# Sequence edits in a minibinder against peptide-methionine (R)-S-oxide reductase

The target was peptide-methionine (R)-S-oxide reductase from Actinomycetes.

Target sequence: MTDFNLIADAEWRKRLSPEEYHVLRQGGTEPPGIGKYTNTTTEGVYSCRACGTELFRSTEKFESHCGWPSFFSPADSGKVIERQDTSLGMVRTEVLCANCGSHLGHVFAGEGYDTPTDLRYCINSICLDLDERPLE

Starting binder sequence: GEEEEKEKKKRRKLRRLLNIAYEYRAMLADLIEFYLEYPGEITPEKAIKWAKVILEMMEKVKRQMIEVLKSR

Predicted complex (target, then binder):
Amino acid sequence: MTDFNLIADAEWRKRLSPEEYHVLRQGGTEPPGIGKYTNTTTEGVYSCRACGTELFRSTEKFESHCGWPSFFSPADSGKVIERQDTSLGMVRTEVLCANCGSHLGHVFAGEGYDTPTDLRYCINSICLDLDERPLE
Amino acid sequence: GEEEEKEKKKRRKLRRLLNIAYEYRAMLADLIEFYLEYPGEITPEKAIKWAKVILEMMEKVKRQMIEVLKSR
């Protein structure tokens, strides 16, 4: 059984490309509009690129026009951790993978999207792997 | 009523646009941090390309903010 919290930083640098490591482990952000999943409508499950745990489903994905993949809910509330991020002179809510602690993006509320939650989980495509399959 | 709901929708739209603008600003900062930490992984030409894309998107957000502020 892999305890991802015990994996040393040097091992993460071997497992991940420089771009993946920068975002997942150092809290970086991929450029808007270029992510492989920004405009994807394919049915399936989005898993954490770092550890493979399920994070989001296509059924919760929506078009936000922000430049990153957007979900109005994680697959399960226990799959992500939310914490305050005061970096760069902003107050945002950072979203982390609950299984491995990798940075995924941020969540915003009250933006007026026509979705069940009016939450926007703004997630970097590089943090996700899409497993294409029918959902119920 | 109807006027109250219209104003609430306007405020939510402005909040959305502000959040998006903040994300674009964060991306500009991160682009330079990546360039500095990983020399050779991104060329100056590629960094300039991304910066131009981000600036174009920020200009679009600015125009949308202006339109929301002008709307009735």
């Amino acid at each position: 059984m892999t305890d991802f919290n015990l994996i040393a930083d040097a091992e993460w640098r071997k497992r991940l490309s420089p771009e993946e490591y920068h975002v997942l482990r150092q809290g970086g952000t991929e450029p808007p509009g270029i992510g492989k999943y920004t405009n994807t409508t394919t049915e399936g499950v989005y898993s954490c690129r770092a550890c493979g745990t399920e994070l989001f489903r296509s059924t919760e994905k929506f078009e936000s026009h922000c430049g990153w993949p957007s979900f109005f809910s994680p697959a399960d509330s226990g799959k992500v951790i939310e914490r305050q991020d005061t970096s760069l002179g902003m107050v945002r809510t950072e979203v982390l993978c609950a299984n491995c602690g990798s940075h995924l993006g941020h969540v915003f509320a009250g933006e007026g999207y026509d979705t069940p939650t009016d939450l926007r989980y703004c997630i970097n495509s590089i943090c996700l792997d899409l497993d294409e399959r029918p959902l119920e | 009523g109807e006027e109250e709901e219209k104003e609430k929708k306007k405020r939510r739209k402005l909040r959305r646009l502000l959040n998006i603008a903040y994300e674009y600003r964060a991306m500009l900062a991160d682009l330079i941090e990546f360039y500095l930490e990983y020399p050779g992984e991104i060329t100056p030409e590629k960094a300039i390309k991304w910066a131009k894309v981000i600036l174009e998107m920020m200009e679009k957000v600015k125009r949308q903010m202006i339109e929301v502020l002008k709307s009735r």

All structures and binding effects were computed, not measured, and may be mistaken.

Round 1. Taken together, the binder edits isoleucine 20 to serine and tryptophan 50 to leucine were predicted to disfavor binding strongly. In helix 1, Ile20 had rested against target Cys66, which serine scarcely reached. In helix 2, Trp50 had covered target Pro31 and Ile34, whereas leucine met only Pro31. Binder Glu37 also lost its salt bridge to target Arg13. Reduced nonpolar contact probably contributed, and the starting design remained the parent sequence.

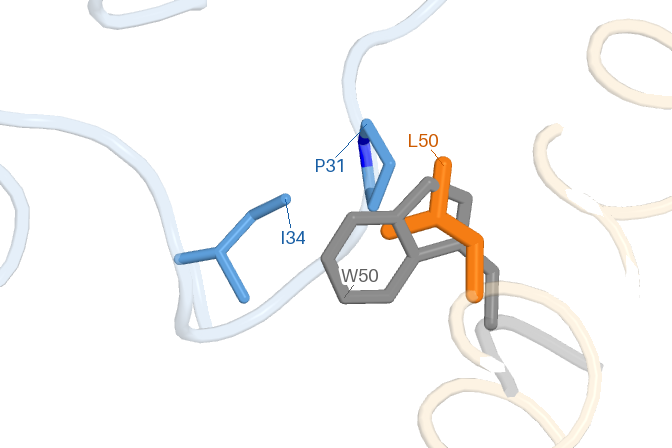
Binder tryptophan 50 to leucine, with the old side chain in gray, the new one in orange, and target Pro31 and Ile34 in blue. Dashes in these pictures mark polar contacts in a single prediction; the text goes by what most predictions agree on, which may be fewer bonds.

Round 2. Judged against the parent sequence, leucine 18 to methionine, glutamate 33 to lysine, tyrosine 38 to phenylalanine and valine 53 to methionine conferred improved predicted binding. In the binder's loop, Phe38 gave up tyrosine's hydrogen bond to target Gln26 but added target Tyr21 to its Pro18 and His22 contacts. In helix 2, Met53 reached target Pro32 and Ile34, which valine had not. Positions 18 and 33 in helix 1 made no lasting contact before or after. Broader nonpolar packing may explain the gain, and all four edits were carried forward.

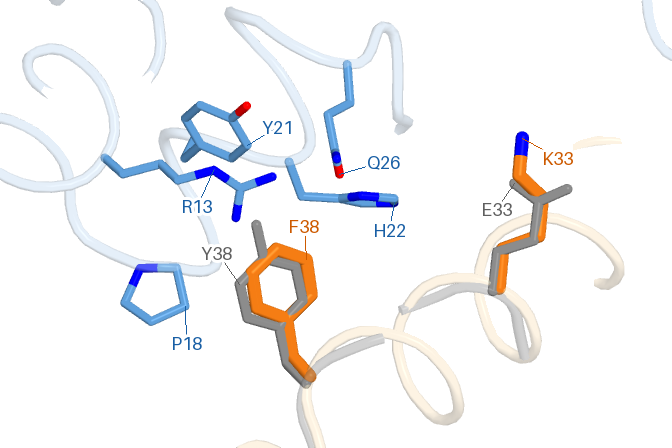
Tyrosine 38 to phenylalanine and glutamate 33 to lysine, with target Arg13, Pro18, Tyr21, His22 and Gln26.

Round 3. The finding for glutamate 23 to glutamine with methionine 57 to glutamate was that predicted binding deteriorated. In helix 1, neutral Gln23 reduced a salt bridge with target Arg120 to a hydrogen bond and lost contact with target Cys122. In helix 2, Glu57 gave up methionine's contact with target Pro32. Either loss could have mattered, and neither edit was kept.

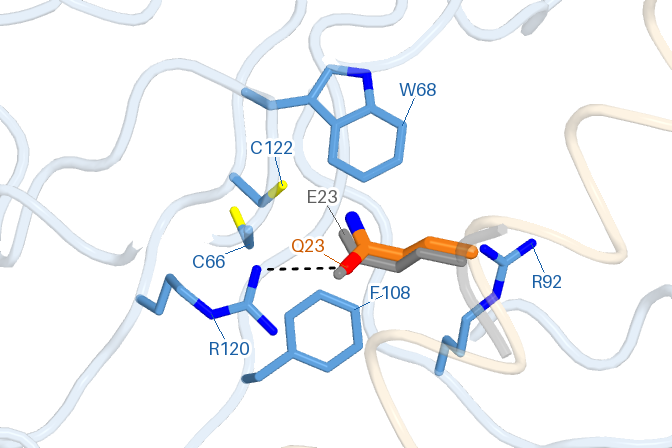
Glutamate 23 to glutamine, with target Trp68, Phe108, Arg120 and Cys122.

Round 4. What isoleucine 20 to methionine and glutamate 37 to arginine did to modelled binding was weaken it greatly. Met20 still met target Cys66, but Arg37, in helix 1, lost both the salt bridge to target Arg13 and a hydrogen bond to target Gln26. Binder Met53 also left target Pro32. Reversing a charge that had paired with arginine was plausibly costly. Both edits were discarded.

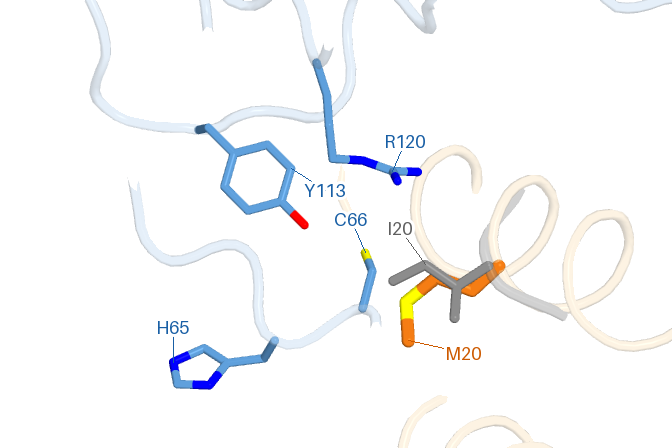
Isoleucine 20 to methionine, with target His65, Cys66, Tyr113 and Arg120.

Round 5. The predicted effect of glutamate 41 to leucine was detrimental. This loop edit preserved contact with target Pro18 and removed a like charge near target Glu19, which would ordinarily help. The local contacts therefore did not explain the result, although binder Glu37 lost its hydrogen bond to target Gln26. Glu41 was retained.

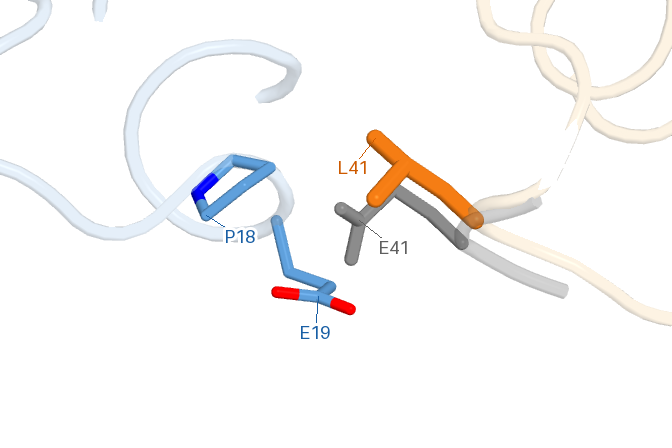
Glutamate 41 to leucine, with target Pro18 and Glu19.

Round 6. Taken as a pair, glutamate 41 to glutamine and methionine 57 to glutamine appeared to disfavor binding in the model. Gln41 stayed against target Pro18 without the negative charge, while Gln57 lost contact with target Pro32. As in round 3, a polar residue seemed a poor substitute for methionine beside the proline ring, though neither round isolated it. The pair was dropped.

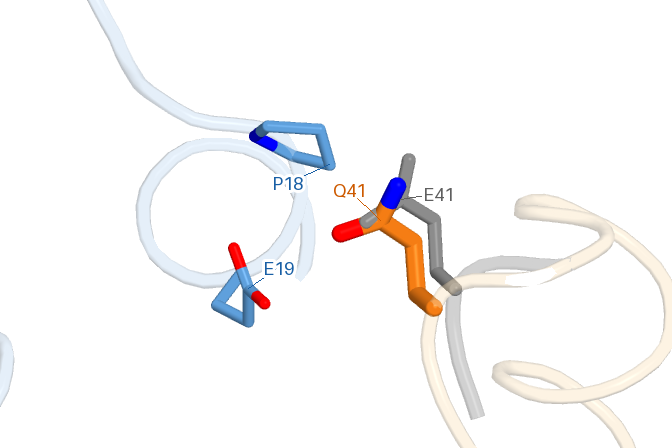
Glutamate 41 to glutamine, with target Pro18 and Glu19.

Round 7. Relative to the parent sequence, phenylalanine 34 to leucine conferred diminished predicted binding. Late in helix 1, the aromatic ring had spanned target Pro18, Glu19 and His22, whereas leucine reached only His22. Binder Asp30 also stopped packing against that histidine, and binder Glu37 lost its bond to target Gln26. The broad ring seemed better suited to this target helix and was retained.

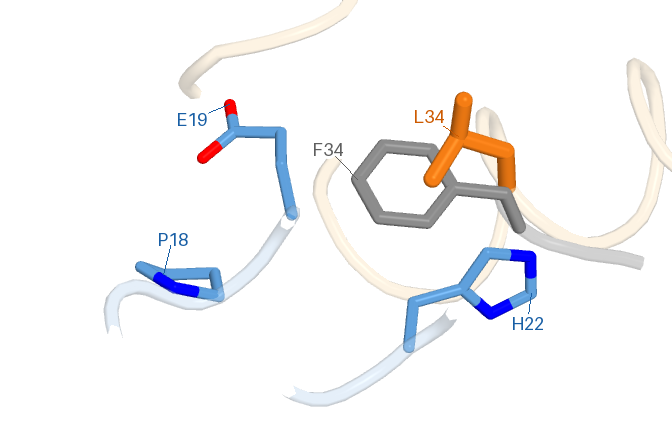
Phenylalanine 34 to leucine, with target Pro18, Glu19 and His22.

Round 8. For arginine 16 to tryptophan, the takeaway was that computed binding deteriorated sharply. From helix 1, Arg16 had hydrogen-bonded to the backbone of target Glu111 and Gly112. Tryptophan exchanged these bonds for one to target Tyr113 and contact with target Cys66, while binder Asp30 lost its hold on target His22. The bulky ring apparently could not replace arginine's several hydrogen-bond donors, and Arg16 stayed.

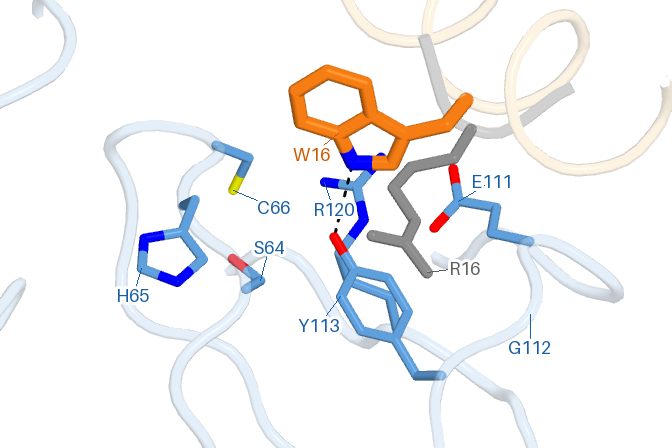
Arginine 16 to tryptophan, with target Cys66, Glu111, Gly112 and Tyr113.

Round 9. What arginine 12 to lysine and aspartate 30 to serine, both in helix 1, did to predicted binding was strengthen it. Lys12 kept the contacts along target Gly110 to Gly112 and added a salt bridge to target Asp118. Ser30 preserved hydrogen bonds to target His22 and the Thr29 backbone, and added one from its own backbone to His22, perhaps because a smaller residue fitted more closely. Both edits were carried forward, with their separate contributions unresolved.

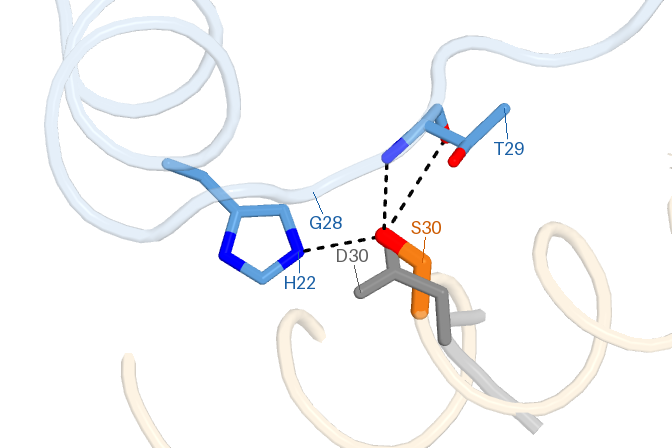
Aspartate 30 to serine, with target His22, Gly28 and Thr29.

Round 10. The modelled effect of lysine 13 to arginine, asparagine 19 to tyrosine, phenylalanine 34 to glutamine and phenylalanine 38 to isoleucine was severely detrimental. In helix 1, binder Arg13 made no lasting contact, and Tyr19 lost asparagine's hydrogen bond to target Glu111. Gln34 kept only target His22, Ile38 left target Pro18 and Tyr21, and binder Lys12 lost its salt bridge. Removing two aromatic rings from one patch probably contributed. None of the edits was kept.

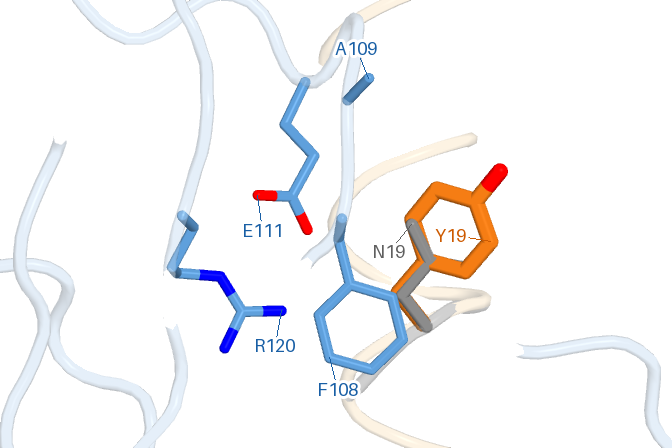
Asparagine 19 to tyrosine, with target Phe108, Ala109, Glu111 and Arg120.

Round 11. Taken on its own, isoleucine 20 to leucine was predicted to disfavor binding. Leucine still touched target Cys66, but binder Tyr24 lost its hydrogen bond to that residue's backbone, and binder Lys12 its bridge to target Asp118. In line with rounds 1 and 4, isoleucine's branched shape seemed to matter beyond its hydrophobicity, and it was retained.

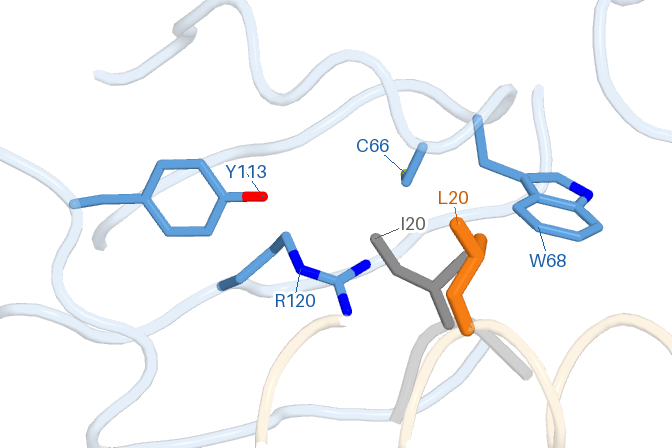
Isoleucine 20 to leucine, with target Cys66, Trp68, Tyr113 and Arg120.

Round 12. Compared with the parent sequence, lysine 12 to glutamate, glutamate 41 to tyrosine, tryptophan 50 to glutamine and isoleucine 54 to arginine conferred greatly diminished predicted binding. Glu12 could not pair with target Asp118. In helix 2, Gln50 lost target Pro31 and Ile34, Arg54 shifted from target Pro32 to Pro31, and Met53 also left Pro32. These losses presumably outweighed a new hydrogen bond from Tyr41 to target Glu19, and the set was discarded.

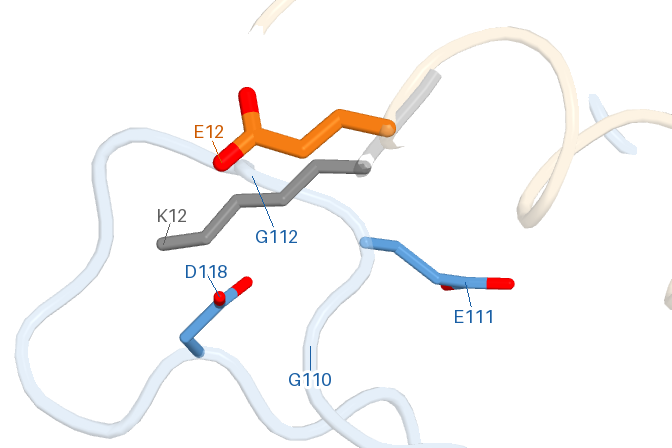
Lysine 12 to glutamate, with target Gly110, Glu111, Gly112 and Asp118.

Round 13. The result for arginine 16 to isoleucine with phenylalanine 34 to histidine was that computed binding deteriorated steeply. Ile16 lost the target backbone hydrogen bonds and touched only target Tyr113, while His34 kept only target His22. New salt bridges, from binder Glu41 to target Arg13 and binder Lys46 to target Glu19, apparently did not compensate. The parent sequence was unchanged.

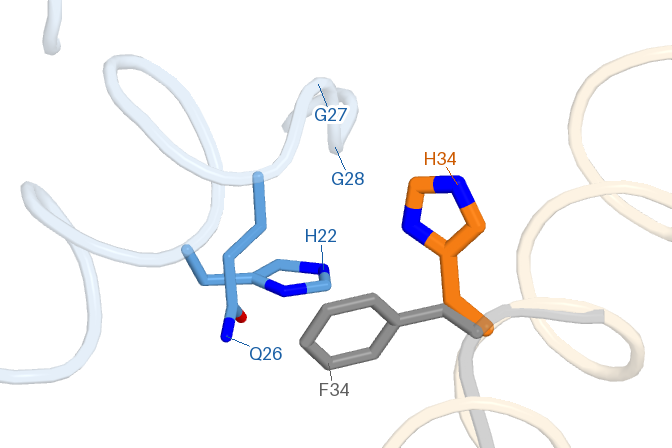
Phenylalanine 34 to histidine, with the old binder laid onto the new pose beside target His22, Gln26, Gly27 and Gly28.

Round 14. What lysine 12 to leucine and alanine 26 to asparagine did to expected binding was weaken it greatly. Leu12 lost the salt bridge to target Asp118 and contact with target Glu111. In helix 1, Ala26 had grazed target Thr29, Leu88, Met90 and Arg92. Asparagine settled against Leu88 while binder Ala29 lost that contact, suggesting crowding. Both edits were dropped.

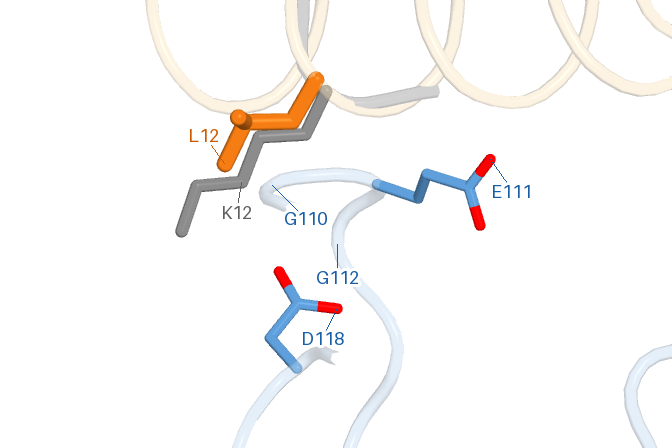
Lysine 12 to leucine, with target Gly110, Glu111, Gly112 and Asp118.

Round 15. The computed effect of tyrosine 24 to leucine was detrimental. From helix 1, tyrosine had lain against target Pro32 and Trp68 and hydrogen-bonded to the target Cys66 backbone. Leucine, shorter and without a hydroxyl, only brushed the two rings and lost the bond, which probably explained the decline. Tyr24 was retained.

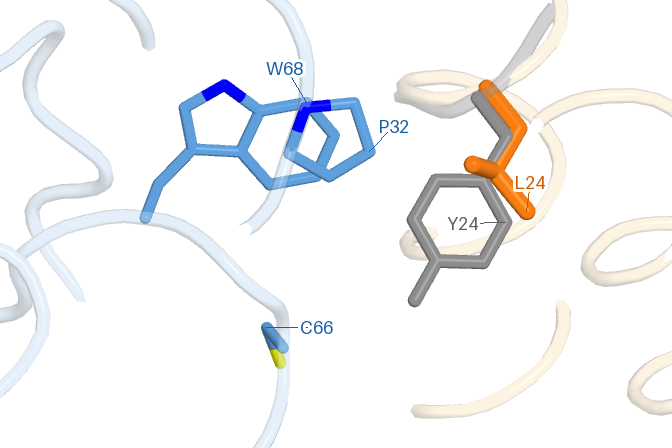
Tyrosine 24 to leucine, with target Pro32, Cys66 and Trp68.

Round 16. Taken jointly, tyrosine 24 to leucine and arginine 25 to glutamate were predicted to disfavor binding strongly. Leu24 behaved as before, while neighboring Glu25 lost arginine's hydrogen bond to the target Leu88 backbone and its contact with target Met90. Binder Lys12 also lost its salt bridge. The larger decline than in round 15 implicated glutamate, whose carboxylate cannot donate a hydrogen bond. Neither edit was kept.

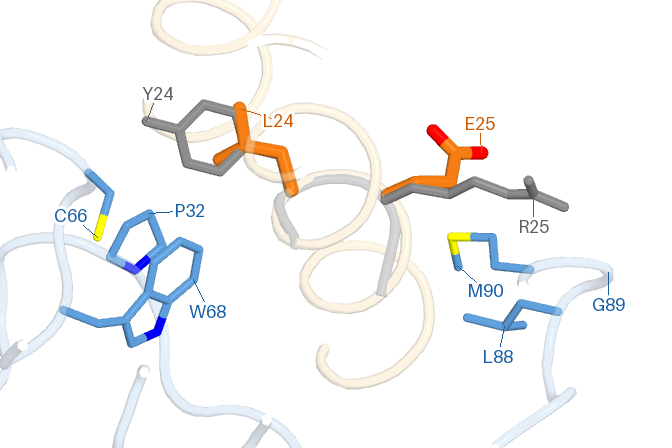
Tyrosine 24 to leucine and arginine 25 to glutamate, with target Pro32, Cys66, Trp68, Leu88 and Met90.

Round 17. Judged against the parent sequence, methionine 27 to alanine conferred improved predicted binding. In helix 1, methionine had touched target Thr29 through Pro32 and Trp68, whereas alanine kept only Trp68. Binder Met53 gained contact with target Ile34, and binder Ser30 lost its side-chain bond to target His22. The contacts did not readily explain the gain, although less bulk may have eased the fit. The edit was carried forward.

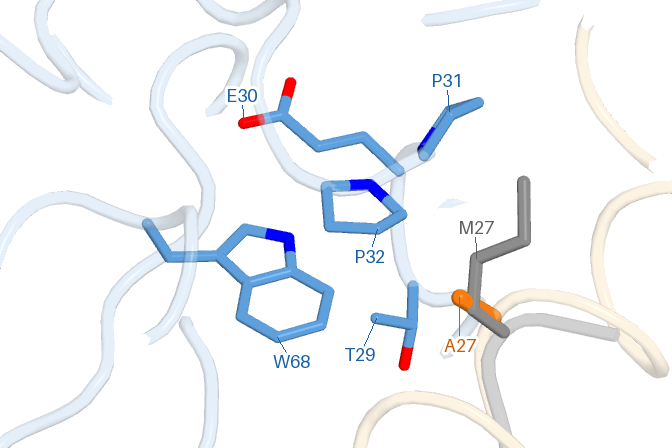
Methionine 27 to alanine, with target Thr29, Glu30, Pro31, Pro32 and Trp68.

The best design combined the edits of rounds 2, 9 and 17. Its interface was modelled with confidence, and its predicted binding was far better than the starting binder's.

Final binder sequence: GEEEEKEKKKRKKLRRLMNIAYEYRAALASLIKFYLEFPGEITPEKAIKWAKMILEMMEKVKRQMIEVLKSR

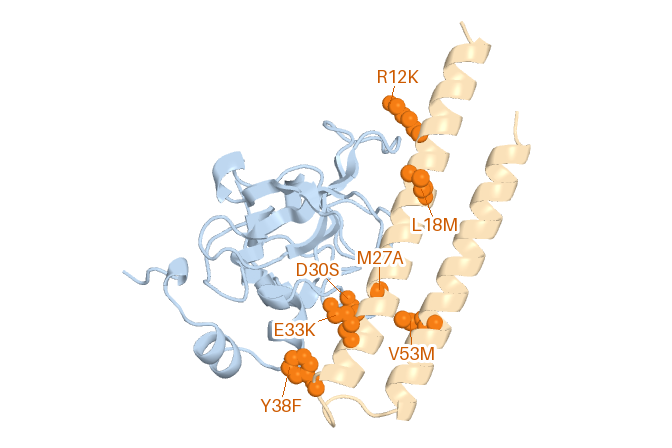
The final complex, with the target in pale blue, the binder in pale orange and side chains that differ from the start as orange spheres.

The predictions favored a binder whose first helix supplied specific polar partners: Lys12 for target Asp118, Glu23 for target Arg120, Glu37 for target Gln26, and Arg16 and Arg25 for the backbones of target loops. For packing, they favored Ile20 and Tyr24 around target Cys66 and Trp68, aromatic Phe34 and Phe38 over target Pro18 and His22, and nonpolar Trp50, Met53, Ile54 and Met57 against target Pro31, Pro32 and Ile34. Small side chains were preferred at binder positions 26, 27 and 30.

Single edits supported Arg16, Ile20, Tyr24, Ala27, Phe34 and Glu41 in the binder, while the other preferences rested on combined edits. The predictions argued against neutralizing or reversing interface charges, replacing aromatic rings with leucine, and placing polar residues against the target's Pro31 and Pro32.